Nanobody variants against a GFA family protein from Algiphilus sp.

The target was a GFA family protein from Algiphilus sp.

Target sequence: MLKGSCLCGSVRYRYEGSAETLSMCHCRRCQKAQGSAFVAVVPMATEAFTLLSGAQALGRFESSPGKFRVFCRECGSPLWSEREDRPKVKRVRAGTIDDPIAPAIVFHAFVVEKADWLPLSDGLPQYHEWPESH

Starting nanobody: QWQLVESGGGLVQAGGSLRLSCTASGFTISLFGMGWYRQTAGNEREWVAIIMPDGTTWYADSVKGRFTISRDNAKNTVYLQMNSLKPEDTAVYYCAALEIDDDGYPGLTYWGQGTPVTVSS

Co-folded model of the target and the binder:
């Protein structure tokens, strides 16, 4: 069981599961959304995710049709993203998790757009991008 | 609904070879990152090999040159060819499916049940 929160503590959640995957998405949209070199994501099953407080503080930005980036309106913390066509999973920002995690699956995604000011030397798998047809 | 079923594990002497298979049902592996992981009792699962949809492969340092991951999309199956096996390769080997959506974000991870491999000295 994992707990998480935004910077100001208004939004709090728990997850009845473990953080099995950690991906670091280096695409330009993720860089802008996070104000950082990448977004670190832990996917969480929606049915095991519980919002404990702060529903009224949630903001949502529709970054493309049916895709929403959720954040705390009070402190600005990015929290997770959702897709209408993928209702079973929330893509939770790893930095909001308050407990230690030890994901077995760790990789970098979209390194073709990686920020040139942050070198990668961790030896982890690096994926350029998915094929456009899924 | 999604299932991954590993097979091919067993007992083998050091220096020998095994080929592990992982067959998927409920989804098409050609669109997923697929991986092999292993676990010894009391320890966390560790990465062994990954193959991405574009065919790019990645290997843990401890298995480079000895293990080869491959896929057969027509059979919806991913393989791990394990050569020059050592006693430290003894573990339960798990197949994993790494869903990555068309926007680059990961979905949920699906694991097989595991297939035990024992390498005797």

All structures and binding outcomes described here were predicted by computation, not measured.

Round 1 made the swap W58N in the nanobody's CDR2 (numbering runs sequentially along each chain), and it came out about level with the start in the prediction. Trp58 had rested against the target's Pro125 and Gln126, whereas the smaller Asn reached only Pro125. The Gln126 contact apparently counted for little in this setting. The start remained the current lead.

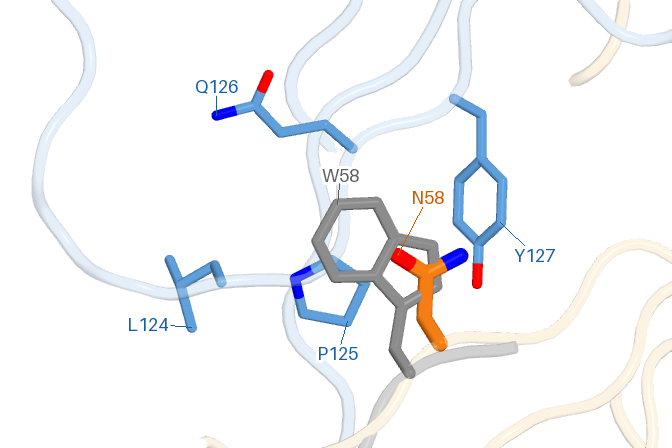
W58N near target Pro125 and Gln126, with the old side chain in gray, the new one in orange and target residues in blue. Here and below, any dashes link polar atoms that lie close in one sampled model; the text goes by what most predictions agree on, which may be fewer bonds.

Round 2 tried I100L in CDR3, which underperformed in silico. Both side chains lay against the target's Trp130, but the neighboring binder residue Asp101 lost its salt bridge to target Arg86. Leu branches farther from the backbone than Ile, so even this conservative swap may have shifted the loop.

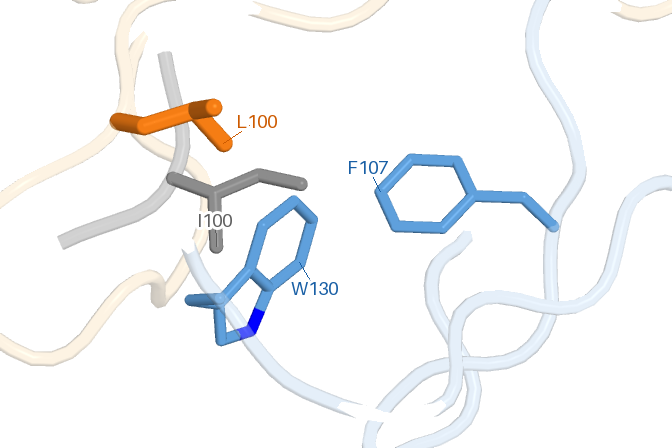
I100L with target Phe107 and Trp130.

Round 3 paired I50F in CDR2 with D102S in CDR3, and the modelled interface was essentially as good as before. Phe50 met the target's Pro125 just as Ile had, while Ser102 replaced a salt bridge to target Arg83 with a hydrogen bond. Both positions seemed tolerant, although opposing effects could have cancelled. Neither swap was kept.

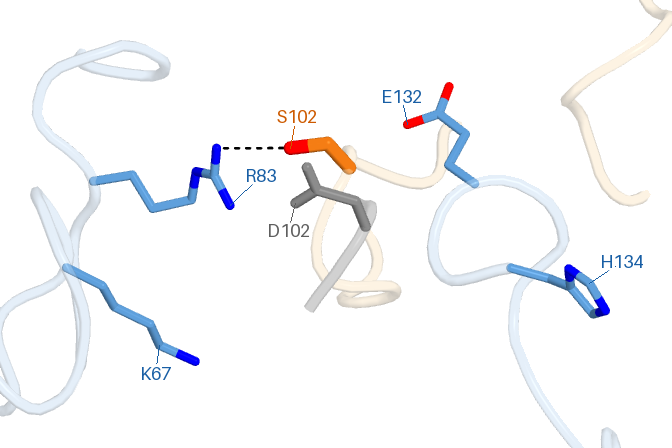
D102S with target Lys67, Arg83, Glu132 and His134.

In round 4, W58Y and D103Y together came out far behind in the prediction. In the current lead, Asp103 formed salt bridges with the target's Lys67 and Arg83, and Trp58 covered target Pro125 and Gln126. The variant could not be placed reliably on the target, leaving no new contacts to interpret. Removing an acid from between two basic residues was a plausible cause, but the swaps were not tested separately.

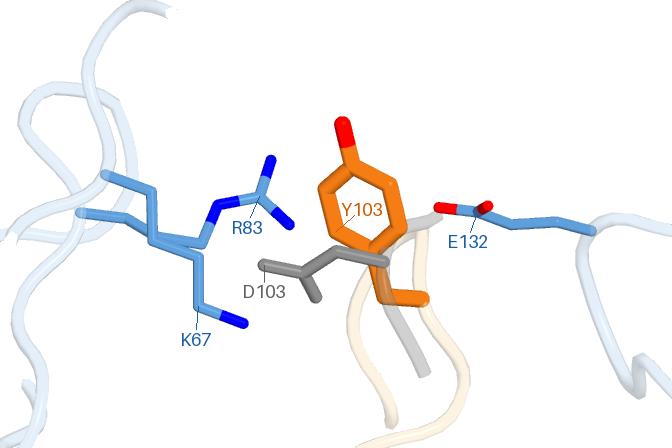
D103Y with target Lys67, Arg83 and Glu132.

Round 5 introduced L31F in CDR1 and was roughly a tie by the score. Neither Leu nor Phe touched the target consistently, which probably explained why the extra bulk made no difference. Leu31 stayed.

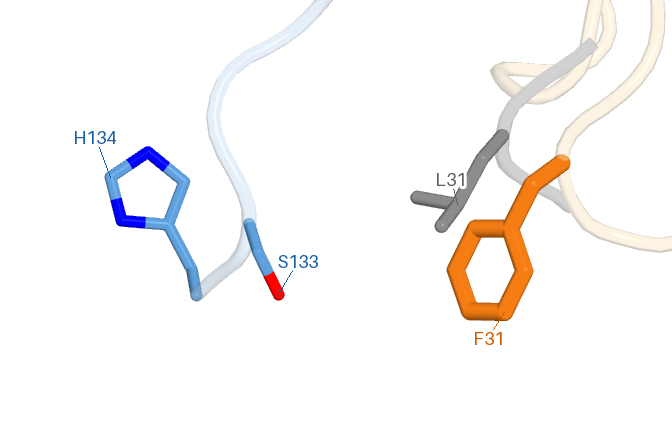
L31F with target Ser133 and His134.

With Y105E in round 6, the modelled interface improved. This CDR3 tyrosine had leaned on the target's Cys25, Cys30 and Arg91 and hydrogen bonded to Arg69. Glu105 kept contact with target Arg91, formed salt bridges to Lys67 and Arg93, and hydrogen bonded to Ser81. A carboxylate seemed to suit this strongly basic patch better than a neutral aromatic ring. The variant became the current lead.

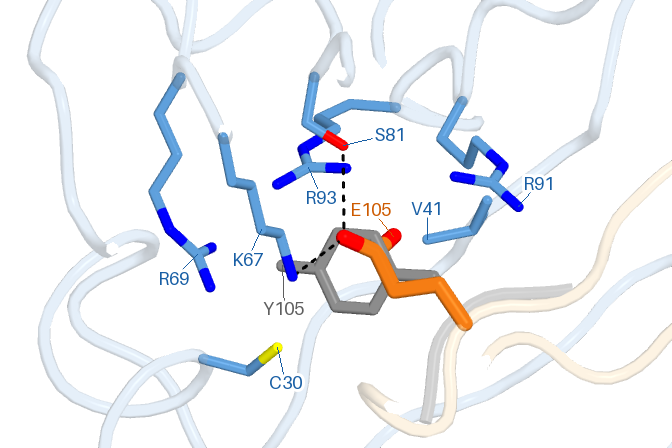
Y105E among target Lys67, Arg69, Ser81, Arg91 and Arg93.

Round 7 changed the next residue with P106M, which was inferior to the current lead by the score. Pro106 had nestled against the target's Ser23, Val41 and Pro43, with a backbone hydrogen bond to Arg91. Met kept only Ser23 and reached toward target Phe107. New salt bridges, from binder Glu99 to target Arg86 and binder Asp101 to target Arg83, did not make up the difference. Proline's compact shape and restricted backbone probably both helped seat the loop.

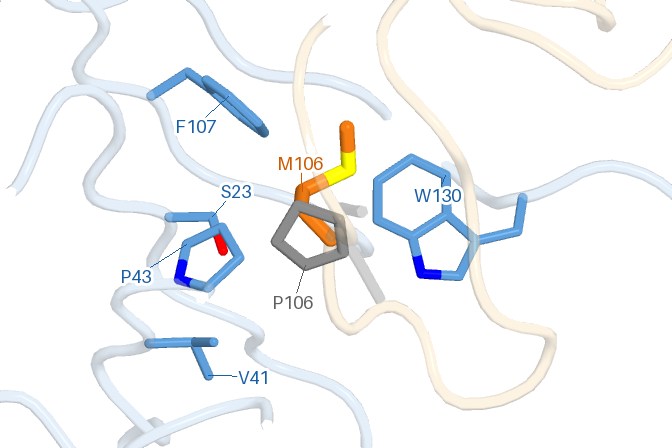
P106M with target Ser23, Val41, Pro43 and Phe107.

D102E, in round 8, left the prediction about where it was. The longer acid preserved the salt bridge to the target's Arg83 and also touched Trp130, while binder Asp101 stopped resting against target Arg86. It looked like an even trade, and Asp102 was retained.

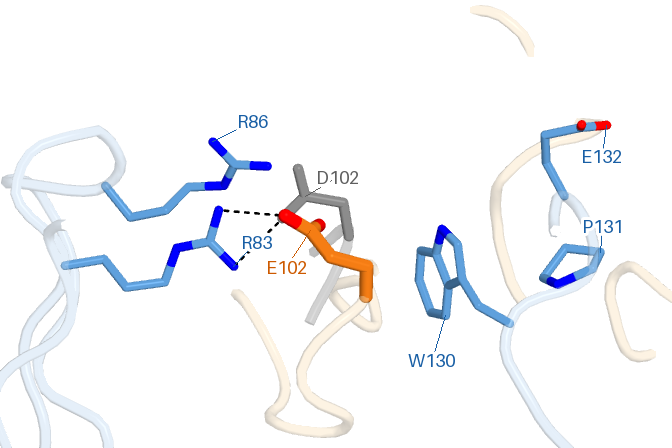
D102E with target Arg83, Arg86 and Trp130.

Round 9 tested P106W, and the variant came out behind in the prediction. The indole lay against the target's Phe107 and Tyr127, giving up all of proline's contacts. Binder Glu105 gained a salt bridge to target Arg69 and a backbone hydrogen bond to Arg91, but as with Met, a larger side chain appeared unable to use the site that proline filled.

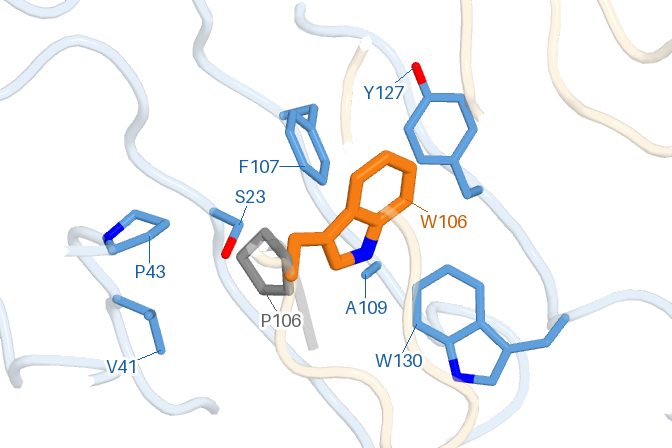
P106W with target Ser23, Val41, Pro43, Phe107 and Tyr127.

Round 10 made the CDR2 swap T56S, which outperformed the current lead in silico. Thr56 had made no consistent contact and Ser only grazed the target's Gln126, so the position's own contacts hardly explained the result. Nearby, binder Met52 picked up target Phe107 and Pro125, and binder Asp54 met target Tyr127, although framework Trp111 lost target Ala104. Dropping the methyl group may have let CDR2 settle differently. T56S was carried forward alongside Y105E.

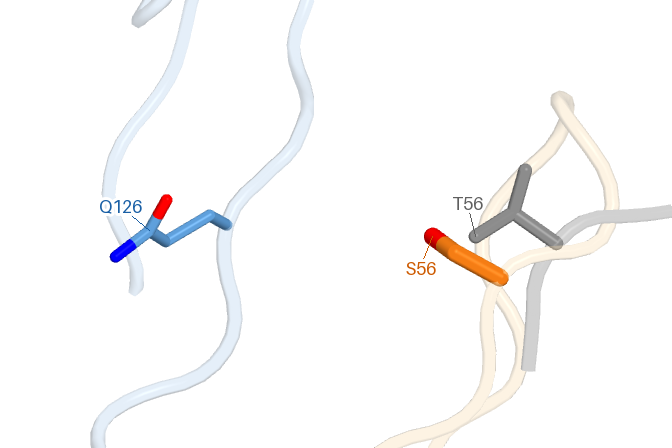
T56S beside target Gln126.

Round 11 applied W58N to this new background, and the modelled interface deteriorated. Here Trp58 spanned the target's Leu124, Pro125 and Gln126 and hydrogen bonded to the Gln126 backbone. Asn again reached only Pro125. Binder Met52 also lost target Pro125, and binder Asp102 lost target Trp130. The same swap had been neutral in round 1, so its cost seemed to depend on how much the tryptophan was doing.

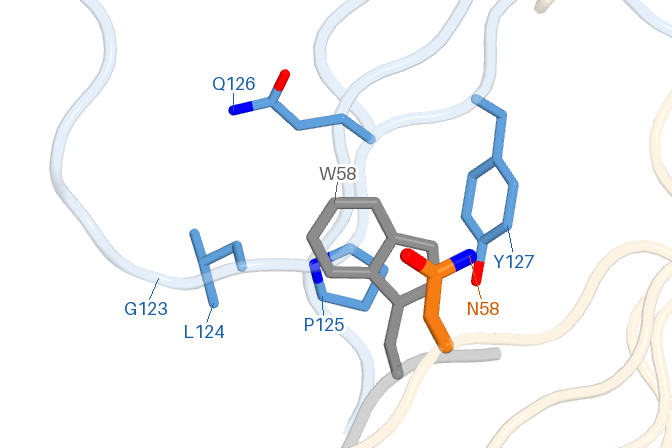
W58N along the target loop from Gly123 to Tyr127.

Round 12 combined S56E with D103N, and the pair underperformed in silico. Glu56 merely brushed the target's Tyr127. Asp103 had held salt bridges to target Lys67, Arg83 and Arg91, whereas the similarly sized but neutral Asn made only glancing contacts with Arg83, Phe110 and Trp130. Contacts around binder Met52 and Pro53 shifted too. The lost charge was the likelier cause and would fit round 4, though neither round isolated it.

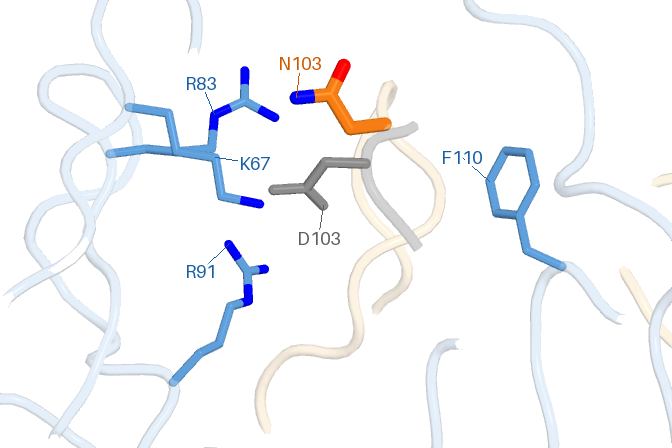
D103N with target Lys67, Arg83, Arg91 and Phe110.

In round 13, P106W was made with Ser56 in place and came out far behind in the prediction. Trp again abandoned the target's Ser23, Val41 and Pro43 for Phe107 and Tyr127. This time binder Met52 also lost target Phe107 and Pro125, and binder Pro53 lost target Tyr127. The indole may have competed with CDR2 for the same aromatic surface, which could account for the heavier penalty.

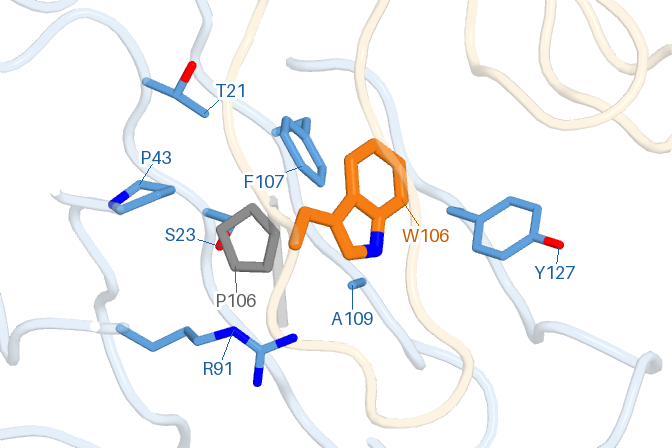
P106W with target Ser23, Pro43, Arg91, Phe107 and Tyr127.

T109N, the CDR3 swap in round 14, was inferior by the score. Thr109 had hydrogen bonded to the target's Thr21 and touched Ile105. Asn kept both and added a hydrogen bond to target Glu20, while binder Pro106 gained a backbone hydrogen bond to target Arg91. These contacts did not explain the result, a reminder that extra hydrogen bonds need not mean stronger predicted binding.

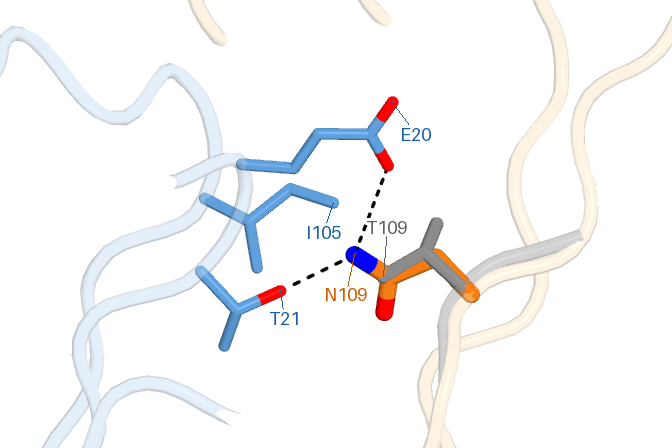
T109N with target Glu20, Thr21 and Ile105.

Round 15 brought I50V and D101K together, and the variant came out ahead in the prediction. Val50 stayed on the target's Pro125. Lys101 gave up salt bridges to target Arg86 and Arg91 and sat against Arg86, a meeting of positive charges that would normally be unfavorable. Elsewhere, binder Gly33 gained a backbone hydrogen bond to target Tyr127, and binder Met52 and Trp58 reached target Gln126 and Gly123, respectively, while some other CDR2 contacts disappeared. A better overall fit along that target loop was a possible reason, but neither swap could be credited alone. Both entered the current lead.

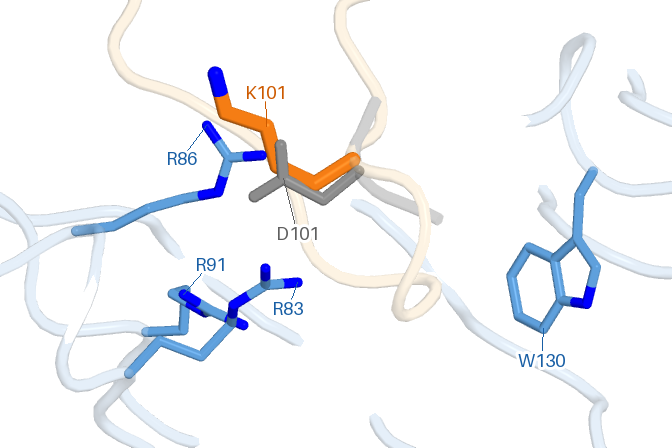
D101K with target Arg83, Arg86, Arg91 and Trp130.

Round 16 tried D102A, which performed about the same in silico. Ala lost the salt bridge to the target's Arg83 and only skimmed Phe110, Trp130 and Pro131. The binder's other acids rearranged, with Glu105 taking over target Arg91 from Asp103 and releasing target Arg93. As the Ser variant had suggested, the charge at 102 looked dispensable. The swap was not kept.

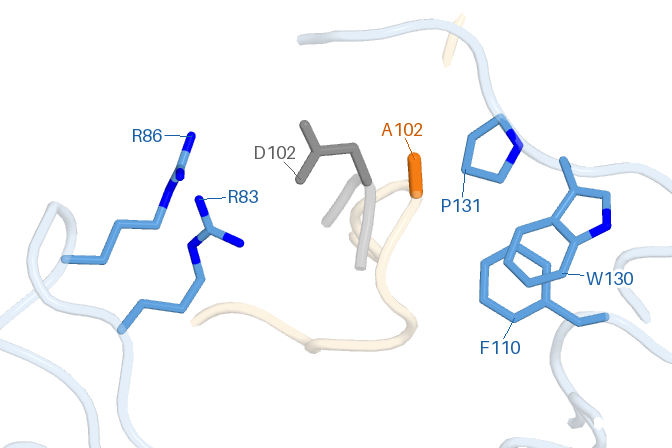
D102A with target Arg83, Phe110, Trp130 and Pro131.

The best design overall was the one from round 15, carrying I50V, T56S, D101K and Y105E. It came out far ahead of the start in the prediction, with a confidently modelled interface.

Final nanobody: QWQLVESGGGLVQAGGSLRLSCTASGFTISLFGMGWYRQTAGNEREWVAVIMPDGSTWYADSVKGRFTISRDNAKNTVYLQMNSLKPEDTAVYYCAALEIKDDGEPGLTYWGQGTPVTVSS

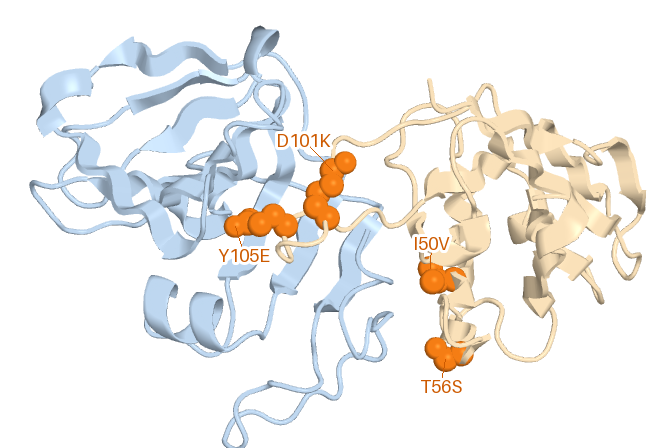
The whole final complex, with the target in pale blue, the binder in pale orange and side chains that differ from the start as orange spheres.

The predictions favored acidic side chains at binder positions 103 and 105, facing the target's basic cluster of Lys67, Arg83, Arg91 and Arg93. Acid was not needed throughout CDR3, since position 102 tolerated Ala and the best design had Lys at 101. They also favored compact Pro106 against the target's Ser23, Val41 and Pro43. Along the target loop from Gly123 to Tyr127, the preferred binder offered a broad aromatic Trp58 and hydrophobic Trp47, Val50 and Met52, with a small Ser56 nearby. Binder Leu108 near target Met44, and Tyr37 and Trp111 on target Ala104 and Ile105, extended the interface but were never varied. The changes to avoid, going by the predictions, were bulk at 106, Asn at 58 or 109, Leu in place of Ile100, and probably any loss of charge at 103.